Researcher: The target is the nucleoid-associated protein HMPREF0863_00316 from Bacillota: MNMQSLLKQAQKMQKELAKAEELLNKQTYDSTMGGGVVKVTVKGSMEIETICIDEALLEKDGKEDLEEMLKSAINDALSKAVKDKEQKMNALTGGVKMPGGF

The starting antibody Fv is: VH: QVQLVQSGAEVKKPGSSVKVSCKASGGTSSRFVIGWVRQAPGQGLEWVGSVNVNRGTANYARKFQGRVTITADKSSNIAYMELTSLRFEDTAVYYCARRLFYLTPYGRYSFSFAFAVWGQGTTVTVSS VL: QSALTQPPSASGSPGQSVTISCTGTYNDIGRYADVSWYQQHAGKVPKLMIFEDSKRPSGVPDRFSGSKSGNTASLTVSGLQAEDEADYYCSSFEFRKREFVFGGGTKLTVL

Backbone model:
Amino acid sequence: MNMQSLLKQAQKMQKELAKAEELLNKQTYDSTMGGGVVKVTVKGSMEIETICIDEALLEKDGKEDLEEMLKSAINDALSKAVKDKEQKMNALTGGVKMPGGF
Amino acid sequence: QVQLVQSGAEVKKPGSSVKVSCKASGGTSSRFVIGWVRQAPGQGLEWVGSVNVNRGTANYARKFQGRVTITADKSSNIAYMELTSLRFEDTAVYYCARRLFYLTPYGRYSFSFAFAVWGQGTTVTVSS
Amino acid sequence: QSALTQPPSASGSPGQSVTISCTGTYNDIGRYADVSWYQQHAGKVPKLMIFEDSKRPSGVPDRFSGSKSGNTASLTVSGLQAEDEADYYCSSFEFRKREFVFGGGTKLTVL
Repeated sequence: MNMQSLLKQAQKMQKELAKAEELLNKQTYDSTMGGGVVKVTVKGSMEIETICIDEALLEKDGKEDLEEMLKSAINDALSKAVKDKEQKMNALTGGVKMPGGF
Repeated sequence: QVQLVQSGAEVKKPGSSVKVSCKASGGTSSRFVIGWVRQAPGQGLEWVGSVNVNRGTANYARKFQGRVTITADKSSNIAYMELTSLRFEDTAVYYCARRLFYLTPYGRYSFSFAFAVWGQGTTVTVSS
Repeated sequence: QSALTQPPSASGSPGQSVTISCTGTYNDIGRYADVSWYQQHAGKVPKLMIFEDSKRPSGVPDRFSGSKSGNTASLTVSGLQAEDEADYYCSSFEFRKREFVFGGGTKLTVL
């Protein structure tokens, strides 16, 4: 394999990894608490897309349960996103370092 | 693992009060919710109330509102249920139980509205 | 009064499947995936068998399964064994009232 051919392979892989990351950043991940009373959706970019809270939790004495459920749902959704992105990027490279940028 | 050990059997007269204790051992101090569930002889399970041990906040079944007080001592990990103005129909086994707390596949702790660990039960008999 | 209705009894022969129903309303079991099931042998403490409609705690055999359709939850015991003879209770949490609710219980007999 000559140097010019190796450089083109590295550039192609770099473009494919950037494209894959861009698609993964748009991917959504959700988590629920209370069997759906709290729902959180985050993006692979680690931004929260939606928070849905059932009105049954907006009762007078529900503050502490709401706080605990939101914290758990948000953290779990973010962990799903991290794990999925890591697994998919690792599968694309096979865990092998690619030659650096040219 | 968490174990729940309850205080011993009680025999009480109508109109008196009973206070049952539930000590949690082998667990951490985080996210303990202790519920109290009773079972009259030959009958089903009935929720009495619960306490969040860490926050000290309690909620009660409407049926018992005004006669039950559920408390917790965070430093000792002991929950208490006190039932006042006892009646013959309060004769039951009183269980404490811990709300389910578990690790998700994604490495985060979560909880469910279910009772995973149960104490041995405390028999309360109301008779004259 | 129980908000959750169970048949008072169920039976089956060894190796068969038995399904126990638990019927409530939209607001106590139909709306959320929060039904739990408990097994209680005579003279023993309850044991959690199913939570969040269909999840099994560690150590519960996979022949115990839970499902829900509309306002009715179901516990199915497959490959029925003599040791499965017990009382079974469903439960849910009514979020608006912040109360746990139990069904009346079902006595499962293995013939």

What is the site like?

Modeller: It is largely helical and acidic, with target Asp61, Glu64, Asp65, Glu67 and Glu68 clustered together. Target Met33, Val37 and Met69 offer nonpolar surface, while Lys80 and Lys83 form a basic edge. Structures and outcomes here come from computational prediction, not from an assay. Numbering is sequential along each chain, and binder residues are marked heavy-chain or light-chain.

Researcher: What does the first step, heavy-chain N52R and R108V with light-chain D34N, do?

Modeller: It is expected to enhance affinity, and all three replacements carry forward. Heavy-chain Asn52 hydrogen-bonds to target Glu68, whereas arginine forms salt bridges with both Asp65 and Glu68, plausibly suiting the acidic cluster. Heavy-chain Val108 gives up a hydrogen bond to target Ser79 but lies against Ser72, Asn75 and Asp76. Light-chain position 34 has little contact either way. No single replacement can take the credit.

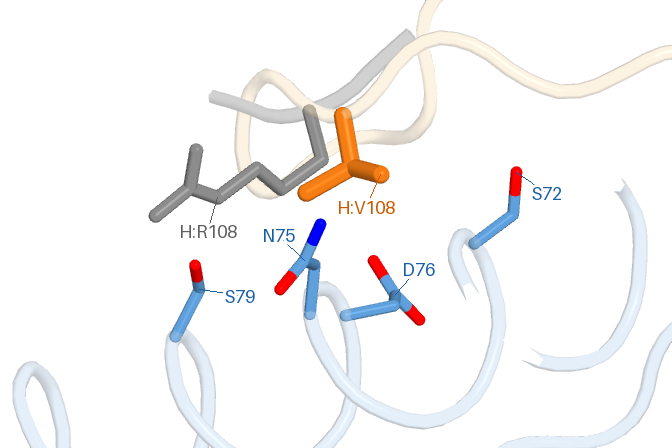
Heavy-chain R108V, with the old side chain gray, the new one orange, and target Ser72, Asn75, Asp76 and Ser79 blue. Only one of the repeated predictions is pictured each time, with dashes for its possible hydrogen bonds; only those that persist from model to model count as bonds in the text.

Researcher: And heavy-chain Y106K?

Modeller: Predicted binding is much weaker, so tyrosine stays. Its ring rests along target Asp76, Ser79, Lys80 and Lys83; lysine keeps only Lys80, a like charge. Heavy-chain Thr104 also loses target Asp76. Lost packing and repulsion are the likely causes.

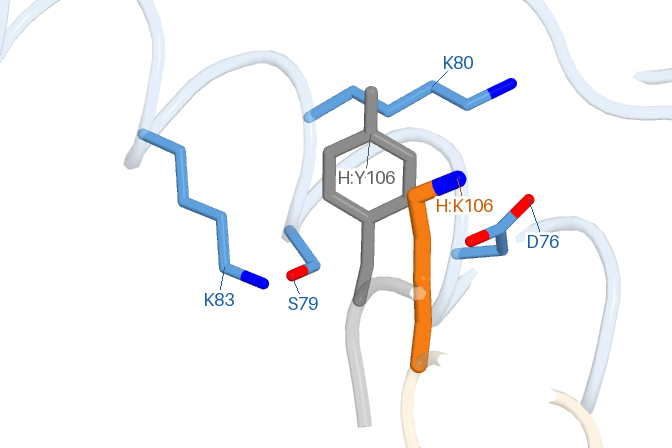
Heavy-chain Y106K beside target Asp76, Ser79, Lys80 and Lys83.

Researcher: What about heavy-chain Y106F and S110D with light-chain Y32N?

Modeller: Predicted affinity is about the same, and none is kept. Heavy-chain Phe106 retains target Asp76 and Lys80 but loses Ser79 and Lys83. Heavy-chain Asp110 adds a hydrogen bond to the target Gly34 backbone, and light-chain Asn32 preserves tyrosine's bond to target Asp54. Gains and losses may cancel.

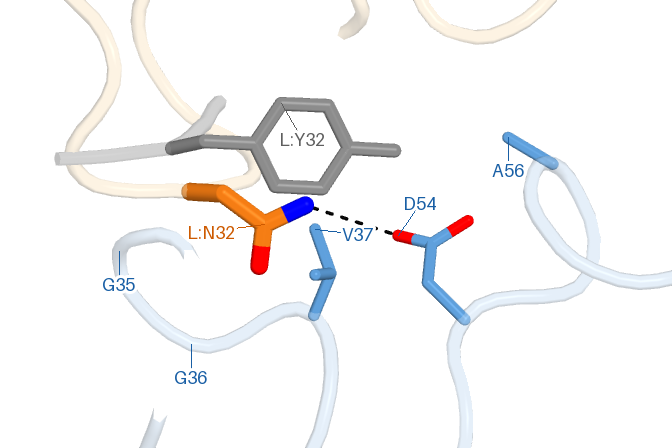
Light-chain Y32N near target Gly35, Val37 and Asp54.

Researcher: How do heavy-chain F101A, T104L and Y106E fare?

Modeller: They rank lower than the best design so far and are dropped. Heavy-chain Leu104 cannot make threonine's hydrogen bond to target Asp76, and heavy-chain Glu106 brings negative charge near that same aspartate. Either could hurt. Heavy-chain position 101 has no lasting contact before or after.

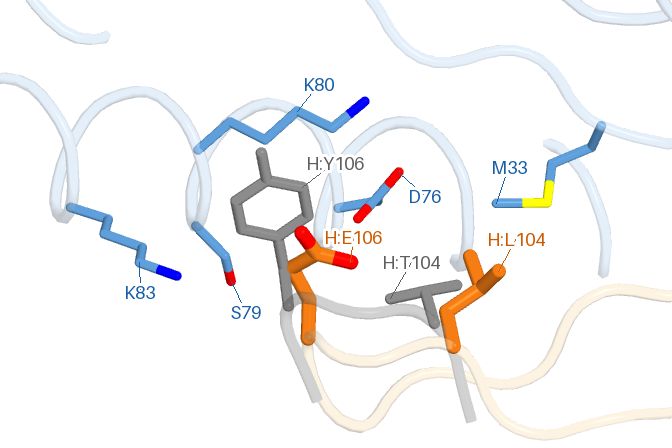
Heavy-chain Y106E and T104L with target Met33, Asp76, Ser79, Lys80 and Lys83.

Researcher: What happens with heavy-chain V108S plus light-chain Y32K and E52Y?

Modeller: Predicted affinity is far lower, so these are set aside. Light-chain Lys32 gains a salt bridge to target Asp54, and light-chain Tyr52 bonds to the target Gly34 backbone. However, heavy-chain Ser108 trades valine's packing against target Ser72 and Asn75 for a bond to the Asp76 backbone, and salt bridges to target Glu64 and Asp65 disappear elsewhere. Those losses may outweigh the new bonds.

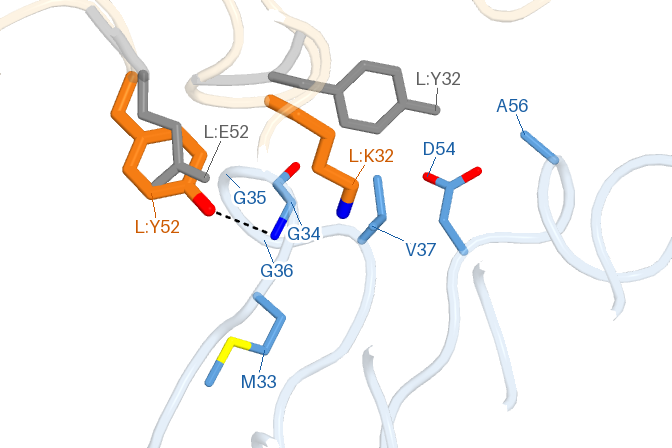
Light-chain Y32K and E52Y near target Gly34, Gly35, Val37 and Asp54.

Researcher: And light-chain F95L alone?

Modeller: Predicted binding is stronger, making this the best design so far. Phenylalanine touches target Val37 and Leu57; leucine touches Val37, Asp54 and Ala56. Light-chain Glu52 gains a bond to the target Gly35 backbone, although light-chain Tyr32 loses target Asp54. A smaller nonpolar side chain may settle better here.

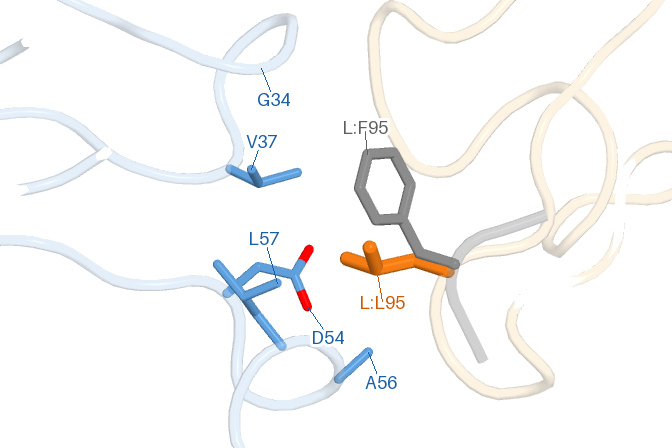
Light-chain F95L among target Val37, Asp54, Ala56 and Leu57.

Researcher: What of heavy-chain R55K with light-chain R31D and L95K?

Modeller: The ranking is essentially unchanged, so the design stays as it is. Light-chain Asp31 loses arginine's salt bridge to target Asp54, but light-chain Lys95 supplies one while leaving target Val37. Heavy-chain Lys55 pairs with target Glu64, which arginine only grazes. The new charge pairs may offset the losses.

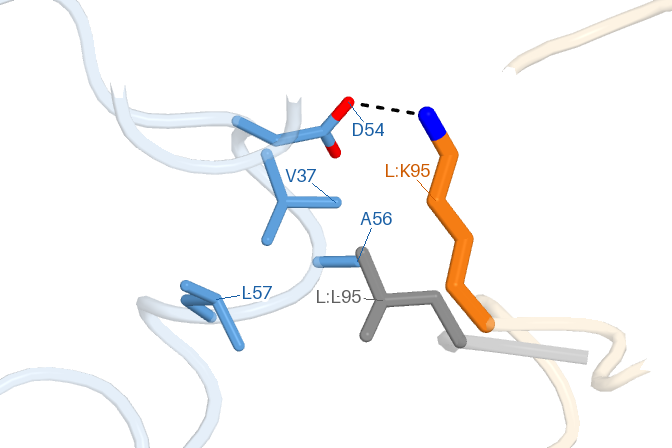
Light-chain L95K among target Val37, Asp54, Ala56 and Leu57.

Researcher: How about heavy-chain R99Y, S110N and F111P?

Modeller: This step is expected to reduce affinity sharply and is discarded. Heavy-chain Tyr99 loses arginine's salt bridge to target Asp65. Heavy-chain Phe111 spans target Asp65, Glu68 and Met69, while proline reaches only Met69. A new bond from heavy-chain Asn110 to the target Gly34 backbone apparently cannot compensate.

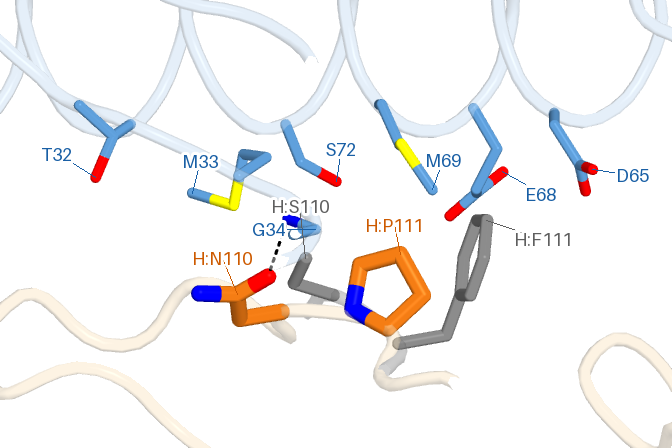
Heavy-chain F111P and S110N with target Met33, Gly34, Asp65, Glu68 and Met69.

Researcher: And heavy-chain R99P, Y106L and F111W?

Modeller: That combination ranks far lower and is not kept. Heavy-chain Pro99 forfeits the bridge to target Asp65, heavy-chain Leu106 loses target Asp76, and heavy-chain Trp111 loses target Glu68. Both steps removing heavy-chain Arg99 fare badly, suggesting its charge matters, though neither isolates it.

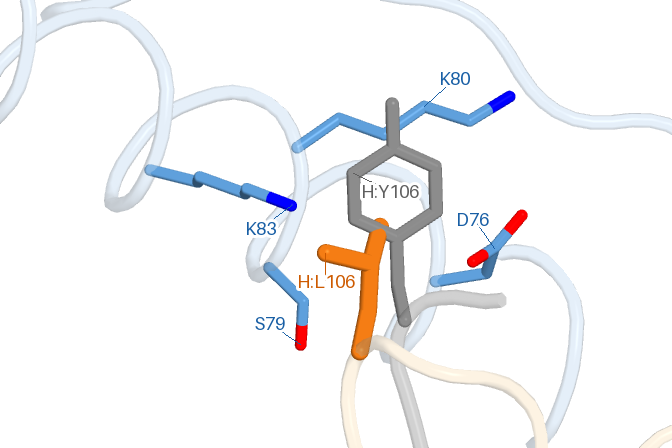
Heavy-chain Y106L beside target Asp76, Ser79, Lys80 and Lys83.

Researcher: What does heavy-chain S110K do by itself?

Modeller: Predicted affinity is lower, so serine remains. Lysine keeps the contact with target Met33 and adds hydrogen bonds to Ser31 and the Thr32 backbone, plus a salt bridge to Asp76. Yet heavy-chain Arg31 loses its bridge to target Glu68, and heavy-chain Tyr106 and Phe111 lose some packing. A long side chain here may unsettle the wider interface.

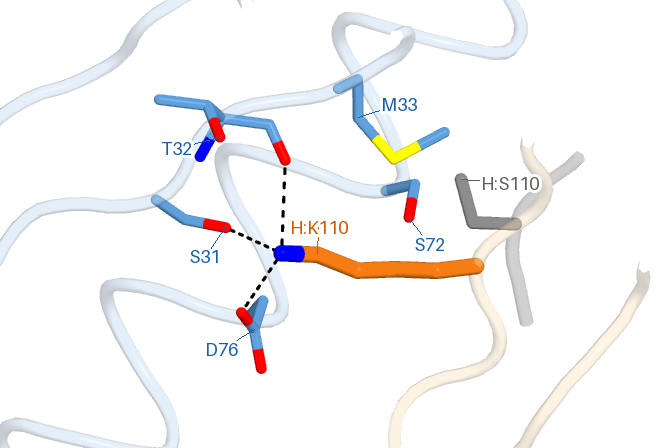
Heavy-chain S110K near target Ser31, Thr32, Met33 and Asp76.

Researcher: And light-chain I29V?

Modeller: Predicted binding holds about level, and isoleucine stays. Neither side chain consistently reaches the target, which fits that result.

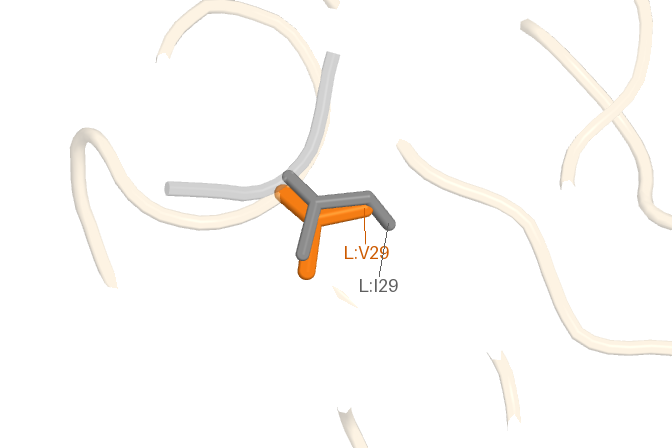
Light-chain I29V, with no target residue close enough to draw.

Researcher: What follows from heavy-chain Y109P and S110A with light-chain F100Y?

Modeller: Predicted affinity is higher, and all three carry forward. Their own contacts do not explain it: heavy-chain Pro109 keeps the backbone hydrogen bond to target Ser72, heavy-chain Ala110 still touches target Met33, and light-chain position 100 still lacks a stable contact. Elsewhere, heavy-chain Arg31 gains a bridge to target Glu67 and heavy-chain Arg52 engages target Asp61, so the effect may be indirect.

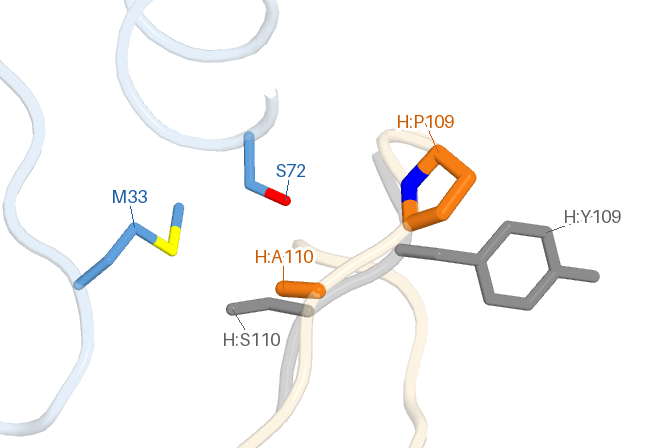
Heavy-chain S110A and Y109P with target Met33 and Ser72.

Researcher: What about heavy-chain A110Y and F113N with light-chain L95R?

Modeller: Predicted binding is far weaker, and none is retained. Heavy-chain Asn113 loses phenylalanine's contact with target Met69, and light-chain Arg95 loses leucine's contacts with target Asp54 and Leu57. Heavy-chain Tyr110 still meets target Met33, but heavy-chain Arg31 loses both its salt bridges. Reduced nonpolar packing and added bulk could each contribute.

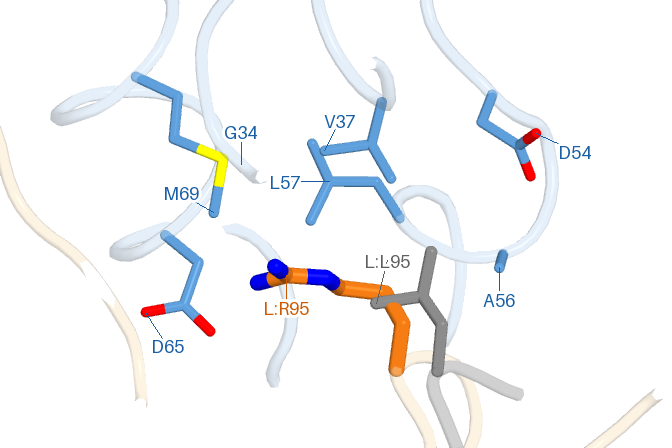
Light-chain L95R near target Val37, Asp54, Ala56 and Leu57.

Researcher: And heavy-chain T104P and P109I with light-chain R31Y?

Modeller: These rank lower and are left out. Heavy-chain Pro104 loses threonine's hydrogen bond to target Asp76, while light-chain Tyr31 exchanges a salt bridge to target Asp54 for a hydrogen bond and packing. Either may be costly. Heavy-chain Ile109 preserves the backbone bond to target Ser72.

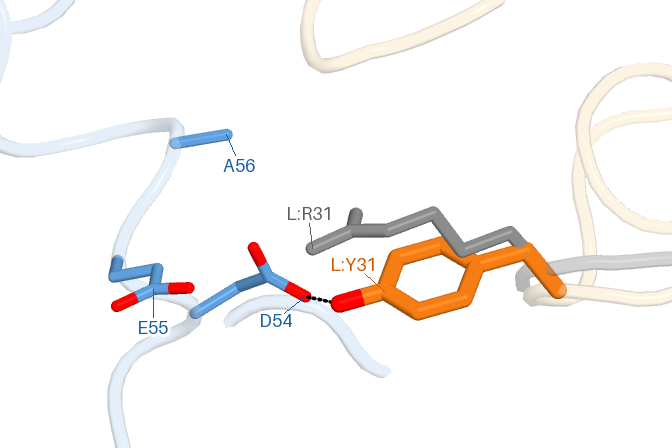
Light-chain R31Y beside target Asp54, Glu55 and Ala56.

Researcher: Which design is best overall?

Modeller: The one carrying heavy-chain N52R, R108V, Y109P and S110A with light-chain D34N, F95L and F100Y. It ranks far higher than the start, and its interface is confidently predicted. Its sequence is: VH: QVQLVQSGAEVKKPGSSVKVSCKASGGTSSRFVIGWVRQAPGQGLEWVGSVRVNRGTANYARKFQGRVTITADKSSNIAYMELTSLRFEDTAVYYCARRLFYLTPYGVPAFSFAFAVWGQGTTVTVSS VL: QSALTQPPSASGSPGQSVTISCTGTYNDIGRYANVSWYQQHAGKVPKLMIFEDSKRPSGVPDRFSGSKSGNTASLTVSGLQAEDEADYYCSSFELRKREYVFGGGTKLTVL

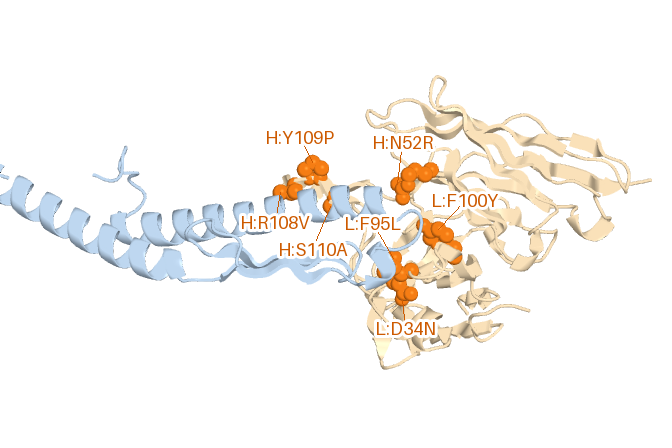
The whole final complex, with the target pale blue, the binder pale orange and side chains that differ from the start as orange spheres.

Researcher: So what does this target want from a binder?

Modeller: The predictions favor positive charge facing its acidic residues: heavy-chain Arg31, Arg52, Arg55 and Arg99 and light-chain Arg98 along target Asp61 to Glu68, with light-chain Arg31 and Arg96 at target Asp54, Glu55 and Glu59.

For packing, they favor aromatic rings at heavy-chain 106, against target Lys80, and at heavy-chain 111 and 113, over target Met69. Compact nonpolar residues appear to suit heavy-chain 108 and light-chain 95, alongside a small residue at heavy-chain 110 and a hydroxyl at heavy-chain 104 for target Asp76. Only heavy-chain 106 and 110 and light-chain 95 have support from single replacements; the rest is inferred from contacts and combined steps.

The predictions argue against charge at heavy-chain 106, bulk at heavy-chain 110, and giving up established packing or salt bridges just to add polar contacts elsewhere.